# Editing a nanobody against the GajA/Old nuclease AAA domain

The target is the endonuclease GajA/Old nuclease/RecF-like AAA domain-containing protein from Bacillota.

Target sequence: MIQNRFNQNSLYILDEPEASLSPQRQLTLLITIYELAKQGSQFIIASHSPILLGIPEAKILNFDSKEITPIDYQDTESYQITELFINNRAGLLNKLLNK

Starting nanobody, numbered sequentially along the chain: QVQLQESGGGLEQPGGSLRLSCATSGVSIDDASMGWYRQAPGKQRELVATFIIDAGTAYADFVEGRFTISRDNAKNTVYLQMNGLRPEDTAVYYCHAQFVDIRTLKPYDYWGQGTQVTVSS

Modelled complex:
């Protein structure tokens, strides 16, 4: 009997698993998920983290509209806002904090 | 230095219980995905149970609810409670730690030396 051959095909649902994690721990979370997925596990992840959204080969779905649509990593709000903030923090904050 | 020291293995009868411990030093178990693998003679090492940092746990299907992974952060120690032991659970059980070190940008995998679990037939 080959019952144990299905041991690697579990489904995991994670809701913002990056909450309260440092960026370094988020990278560890990313590699753990990626390696378990390569071993046959499936993950459904709700996340706003620009690190976790970058998991290789992940399909990203956008729930910010009335229709659920696929979206590329670089087009996510998490990526766009984080990139803008890091590259031009002073300029962005000046616009947001001065009317 | 990261060091993982397993203990708690031994000989048990079918249906019996054992509790494995993994005392960890050199890294906080909060910074790693800590888990247990096993290897029977002539077979490949296989996952038994692992934490996904503190986001959840994964169990191999053969565990069938018989084993429970847990941790004590104050002692920096991870446990595997093994109930309902079967002869096919006979193997060397290894503690495993996986983490990323941002200074090197590399994943690291550390393994203990293993503890033997033998379940008589």
């Amino acid at each position: 009997m080959i019952q144990n051959r299905f041991n690697q095909n579990s489904l995991y649902i994670l809701d913002e698993p990056e909450a309260s994690l440092s960026p370094q721990r988020q990278l560890t979370l990313l590699i753990t998920i990626y390696e378990l997925a390569k071993q046959g596990s499936q993950f459904i992840i709700a996340s706003h983290s620009p690190i976790l959204l970058g998991i290789p080969e992940a399909k990203i779905l956008n729930f910010d509209s009335k229709e659920i649509t696929p979206i590329d990593y670089q087009d996510t709000e998490s990526y766009q806002i984080t990139e803008l903030f890091i590259n031009n923090r002073a300029g962005l904050l000046n616009k947001l904090l001065n009317k | 230095q990261v060091q993982l020291q397993e203990s708690g293995g031994g000989l048990e009868q079918p249906g019996g219980s054992l509790r494995l411990s993994c005392a960890t030093s050199g890294v906080s178990i909060d910074d790693a995905s800590m888990g247990w693998y096993r290897q029977a003679p002539g077979k490949q090492r296989e996952l038994v149970a692992t934490f996904i940092i503190d986001a959840g746990t994964a169990y191999a299907d053969f565990v069938e609810g018989r084993f429970t992974i847990s941790r004590d952060n104050a002692k920096n120690t991870v446990y595997l409670q093994m109930n309902g032991l079967r002869p096919e659970d006979t193997a060397v059980y290894y503690c495993h730690a996986q983490f990323v070190d941002i200074r090197t940008l590399k994943p690291y995998d550390y393994w203990g030396q293993g503890t033997q679990v033998t379940v008589s037939s």

All structures and outcomes described here are computed predictions, and none comes from an experiment.

## F to Y at position 99

Changing F to Y at position 99, in CDR3, gives a mutant that scores level with the reference, the best design so far and here the starting nanobody. F99 only grazes the target's T28 and I31. The tyrosine rests against target Q24, and binder D31 gains a backbone hydrogen bond to that residue. These additions bring no net benefit, and F99 stays.

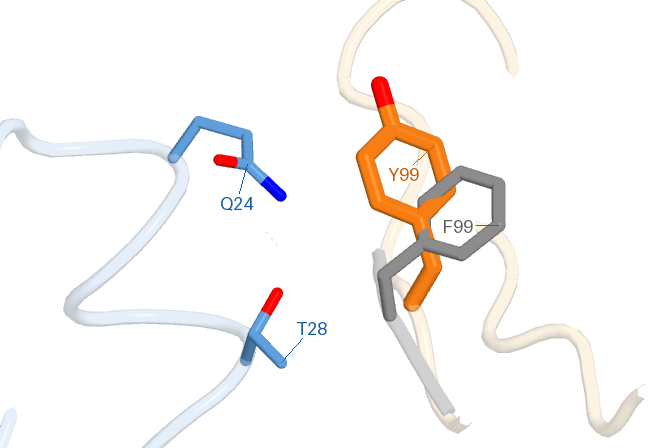
F to Y at position 99 near target Q24 and T28, with the old side chain gray, the new one orange and target residues blue. Throughout, dashed lines are the polar contacts of just the one model drawn; the text follows the consensus of the predictions, so the two can differ.

## D to E at position 31

With D to E at position 31, in CDR1, the mutant scores about the same as the reference. D31 forms a salt bridge with target R25, whereas the longer glutamate only brushes R25 and T28. Hydrogen bonds appear from binder Y37 to target Q39 and from binder D61 to the backbone of target N9, possibly offsetting the loss. The edit is not kept.

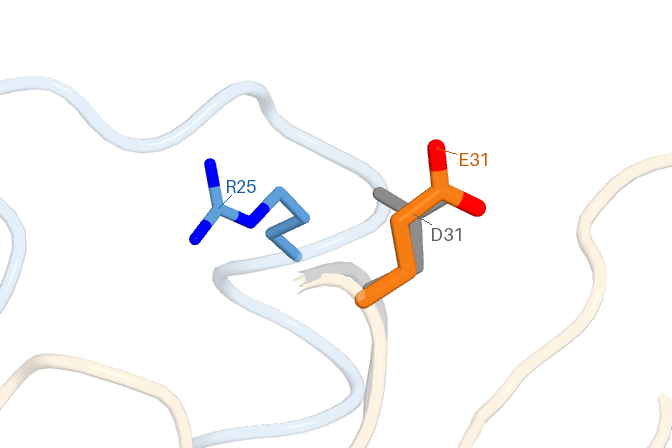
D to E at position 31, with target R25.

## D to G at position 31

D to G at position 31 scores on a par with the reference. Glycine has no side chain to pair with target R25, but the neighboring binder D30 takes up a salt bridge with it. Together, the two substitutions suggest that this particular aspartate is replaceable when other polar contacts compensate. The reference is unchanged.

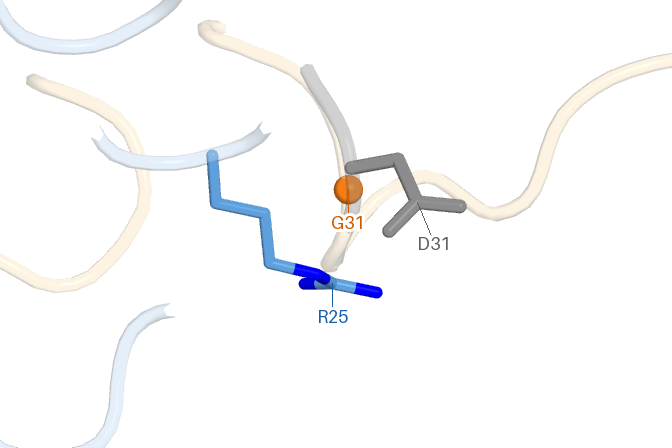
D to G at position 31, beside target R25.

## I to L at position 53

The mutant with I to L at position 53, in CDR2, scores above the reference. Isoleucine lies against the target's R25, T28 and L29. Leucine keeps R25 and L29 but exchanges T28 for L21, in a target loop, while binder A55 loses its packing against target P17. Leucine branches farther from the backbone, which probably suits the nonpolar surface formed by L21 and L29. This mutant becomes the reference.

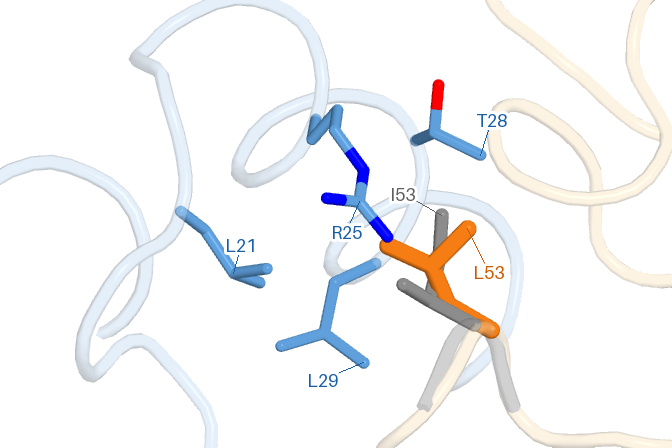
I to L at position 53, among target L21, R25, T28 and L29.

## I to E at position 52

I to E at position 52, in CDR2, scores far below the reference. I52 nestles against target T32 and L36 on a helix and F43 on a strand. With glutamate, no reliable binding arrangement is predicted, so there are no new contacts to inspect. The likely cause is the cost of stripping water from a carboxylate in such nonpolar surroundings. I52 is retained.

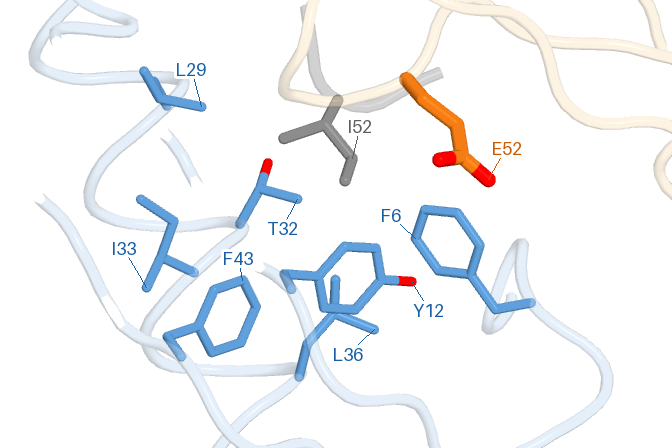
I to E at position 52, with target F6, Y12, L29, T32, I33, L36 and F43.

## D to R at position 54 and F to L at position 99

Combining D to R at position 54, in CDR2, with F to L at position 99 scores far below the reference. In the reference, D54 forms a salt bridge with target R25, while F99 is marginal to the interface. The mutant's placement on the target is uncertain. Putting a positive charge next to R25 is a plausible cause, though the edits are not tested separately. Both are dropped.

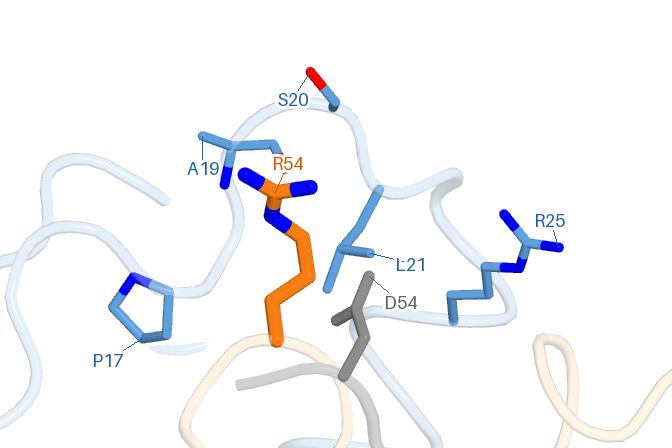
D to R at position 54, with target P17, A19, S20, L21 and R25.

## S to K at position 33

S to K at position 33, in CDR1, scores below the reference. The serine sits against target T32 and hydrogen-bonds to it. Lysine keeps the packing and reaches target E35 for a salt bridge, but gives up the hydrogen bond. Binder Q98 also loses its hold on target I31 and T32, and CDR2 contacts rearrange. The new charge pair apparently cannot repay the disturbance around T32, so serine stays.

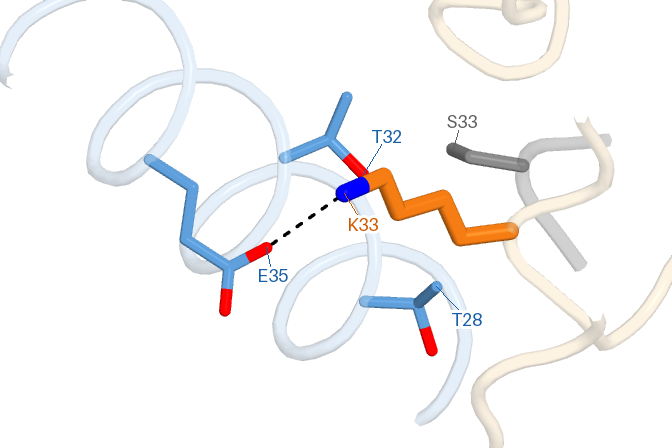
S to K at position 33, with target T28, T32 and E35.

## S to D at position 33 and D to E at position 54

A mutant carrying S to D at position 33 and D to E at position 54 scores far below the reference. The original residues hydrogen-bond to target T32 and pair with target R25, respectively, and the mutant has no dependable predicted complex. Aspartate may be poorly accommodated against T32, or glutamate may be too long for the R25 pairing. The pair is discarded without either being singled out.

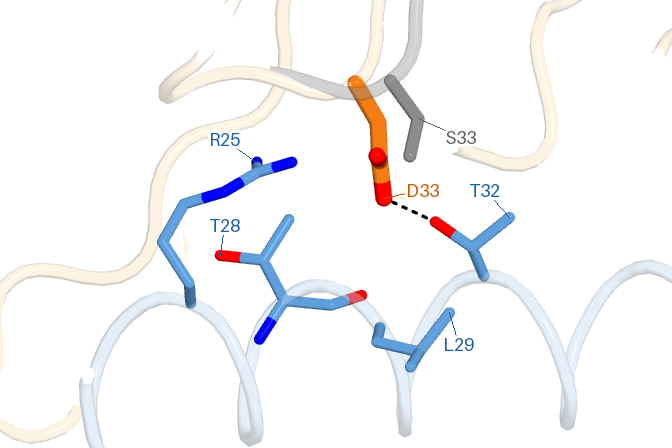
S to D at position 33, with target R25, T28, L29 and T32.

## A to E at position 58 and F to Y at position 99

A to E at position 58, in CDR2, together with F to Y at position 99, scores even with the reference. Like alanine, E58 lies against target Y12, and it adds a hydrogen bond to target S41. Y99 this time only skims target T28. Position 58 appears to have room for a long polar side chain, but neither edit is carried forward.

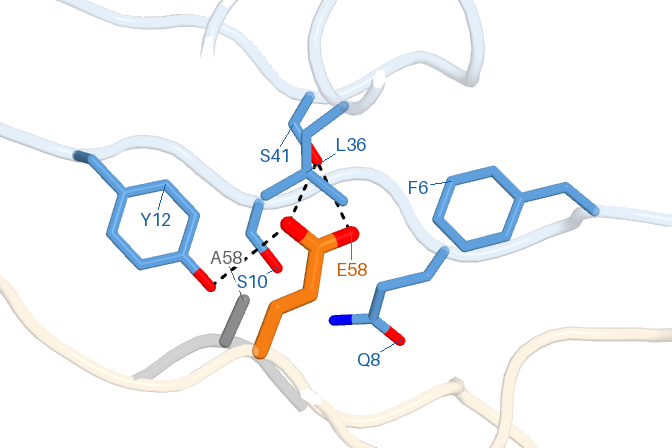
A to E at position 58, with target F6, Q8, S10, Y12, L36 and S41.

## A to V at position 55 and T to I at position 57

With A to V at position 55 and T to I at position 57, both in CDR2, the mutant scores above the reference. A55 scarcely reaches the target's L14, P17 and L29, whereas valine packs against L14 and P17. I57, like the threonine, makes only light contact with target Y12, and binder L53 picks up target T28. Fuller nonpolar packing by valine is a reasonable explanation, although its share is not isolated. Both edits enter the reference.

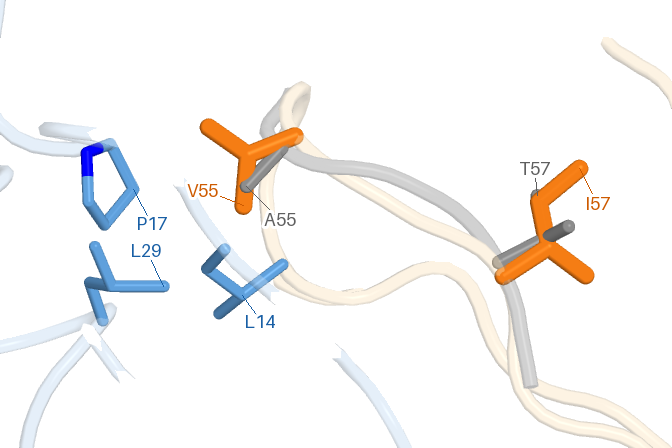
A to V at position 55 and T to I at position 57, with target L14, P17 and L29.

## S to R at position 33 and L to E at position 53

Pairing S to R at position 33 with L to E at position 53 scores far below the reference. R33 trades the hydrogen bond to target T32 for a salt bridge with E35. E53 forms another with target R25, but lies against the nonpolar L21 and L29. The nanobody shifts, and although its F99 meets target Q24, its D31, T50 and A58 lose contacts with target R25, L36 and Y12, respectively. The new salt bridges seem to come at the expense of overall fit, and neither edit is kept.

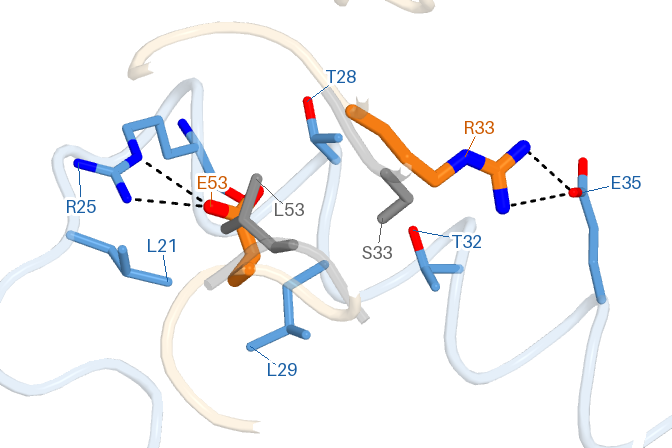
L to E at position 53 and S to R at position 33, with target L21, R25, T28, L29, T32 and E35.

## S to A at position 33 and I to M at position 102

S to A at position 33, combined with I to M at position 102 in CDR3, scores far below the reference. Alanine lacks the hydroxyl that bonds to target T32. Methionine still lies against target Q24, but the backbone hydrogen bond to it disappears. Binder L53, D54 and Q98 also lose contacts with target L21, R25 and T32, respectively. Either edit could contribute to this widespread loosening, and the reference stands.

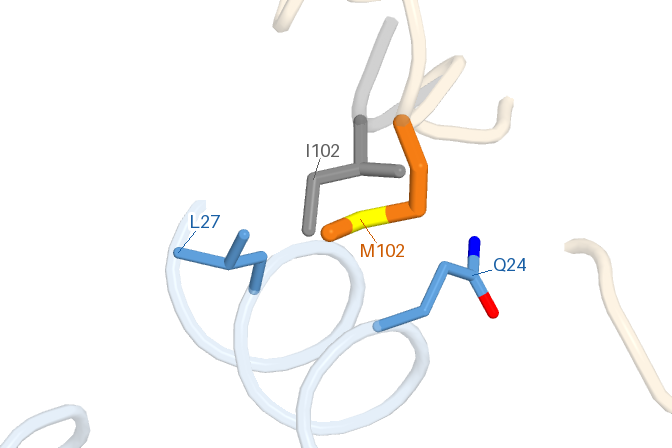
I to M at position 102, with target Q24 and L27.

## V to F at position 100 and P to T at position 107

Two CDR3 edits, V to F at position 100 and P to T at position 107, score much like the reference. F100 preserves valine's packing against target L27 and I31 and its backbone hydrogen bond to T28, but no longer packs against T28. T107 sits closer against I31 than proline does. This helix face seems to tolerate a larger nonpolar group, but the edits are not adopted.

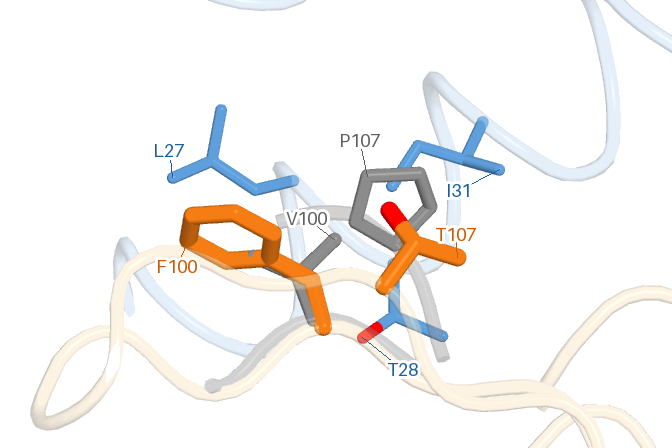
V to F at position 100 and P to T at position 107, with target L27, T28 and I31.

## S to D at position 33 and P to G at position 107

The mutant with S to D at position 33 and P to G at position 107 scores far below the reference. S33 bonds to target T32, while P107 hardly reaches target I31, and their replacement leaves no trustworthy predicted complex. Both mutants containing D33 behave this way, which casts suspicion on the aspartate, though glycine could also make CDR3 too flexible. Both edits are set aside.

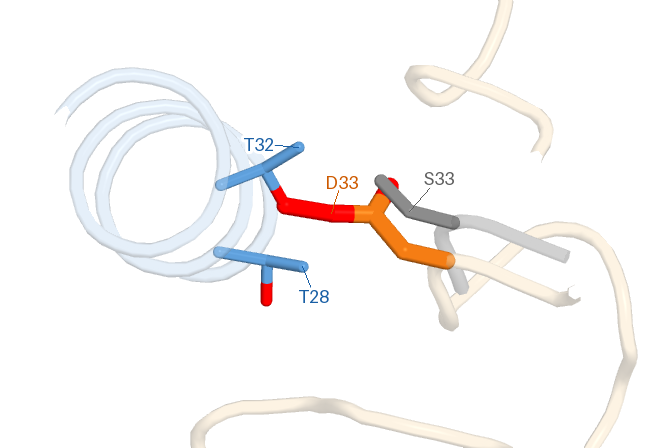
S to D at position 33, with target T28 and T32.

## A to K at position 58 and I to Y at position 102

Together, A to K at position 58 and I to Y at position 102 score above the reference. Lysine gives up alanine's packing against target Y12 and hydrogen-bonds to target S41 and the backbone of Q8. Y102 keeps the backbone hydrogen bond to target Q24 but loses the packing there. Binder Y108 gains contact with target I31, while L53 loses T28. Lysine's reach to backbone oxygen may help, since glutamate's carboxylate cannot donate such a bond, but the credit belongs to the pair. This mutant is the new reference.

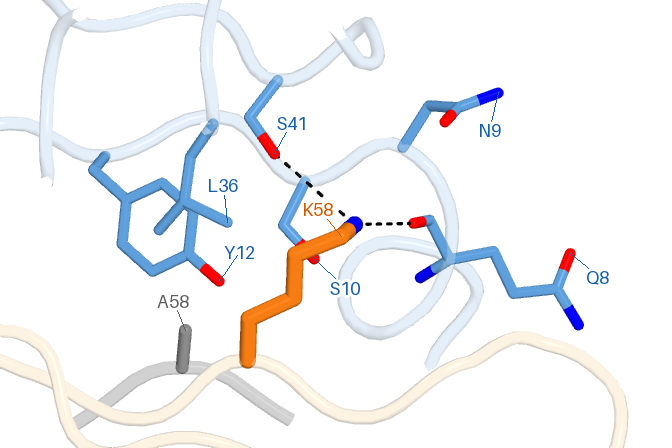
A to K at position 58, with target Q8, N9, S10, Y12, L36 and S41.

## S to T at position 33

S to T at position 33 scores far below the reference. Threonine keeps both the hydrogen bond and the packing with target T32, so its own contacts do not explain the drop. Elsewhere, binder D54 loses its salt bridge with target R25, Q98 its hydrogen bond to T32, and V100 its packing against T28. The added methyl group may nudge the neighboring loops out of place. Serine remains.

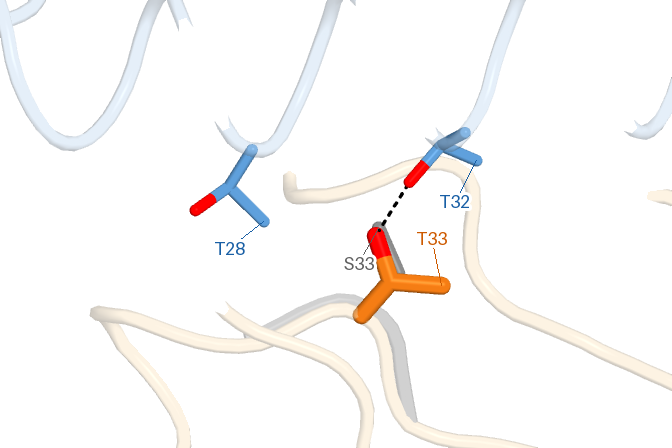
S to T at position 33, with target T28 and T32.

## V to A at position 100 and D to A at position 101

With V to A at position 100 and D to A at position 101, the mutant scores below the reference. A100 makes backbone hydrogen bonds to target Q24 and T28 and still touches L27, but loses packing against T28 and I31. Position 101 stays peripheral to Q24 with either residue. Reduced nonpolar coverage is the likelier cause, though D101 could also help shape CDR3. Neither edit is kept.

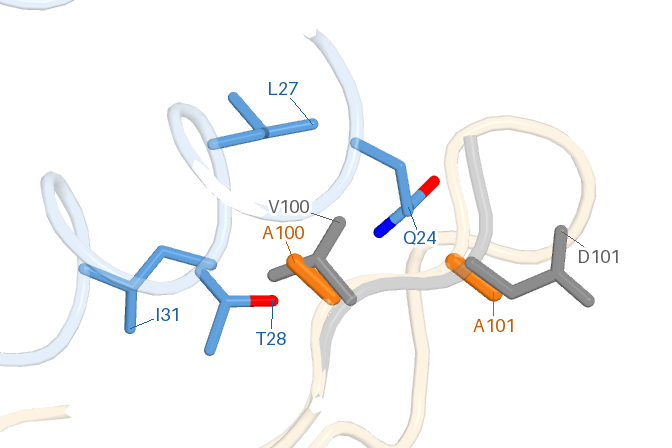
V to A at position 100 and D to A at position 101, with target Q24, L27, T28 and I31.

## The final design

The best design carries I to L at position 53, A to V at 55, T to I at 57, A to K at 58 and I to Y at 102. It scores far above the starting nanobody, and its interface is predicted with confidence.

Final sequence: QVQLQESGGGLEQPGGSLRLSCATSGVSIDDASMGWYRQAPGKQRELVATFILDVGIKYADFVEGRFTISRDNAKNTVYLQMNGLRPEDTAVYYCHAQFVDYRTLKPYDYWGQGTQVTVSS

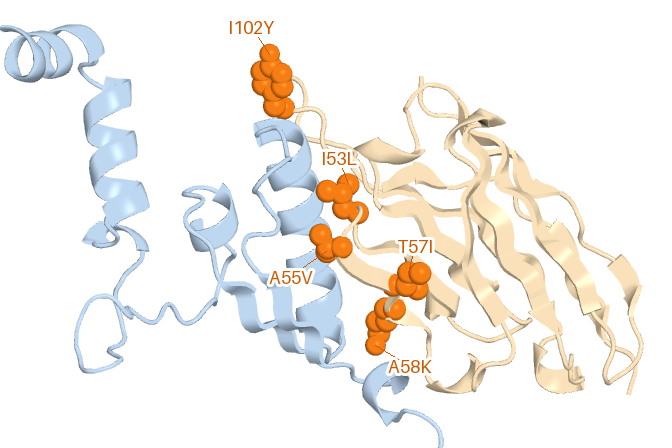
The whole final complex, with the target pale blue, the binder pale orange and the side chains that differ from the start as orange spheres.

## What the target wants from a binder

The predictions favor nonpolar CDR2 side chains beside the target helix running from Q24 to L36. Binder I52 covers target Y12, T32, L36 and F43, with T50 also on L36. Leucine at 53 suits target L21 and L29, and valine at 55 reaches L14. In CDR3, position 100 appears to need at least valine's bulk against target L27, T28 and I31, with binder Y108 also covering I31.

Among polar contacts, the predictions favor serine at 33, which shares target T32 with binder Q98. Every mutant replacing that serine scores lower, including the single edits to lysine and threonine. Binder D54 and D31 pair with target R25, although D31 is replaceable. The favored design also has lysine at 58 bonding to target Q8 and S41, and backbone hydrogen bonds from binder 30, 57, 100 and 102 to target R25, Y12, T28 and Q24, respectively.

The predictions argue against acid at 52 and, less directly, against acid at 53, charge reversal at 54 and alanine at 100. They also discourage reaching for target E35 from position 33, where the added salt bridge comes with losses elsewhere in the interface.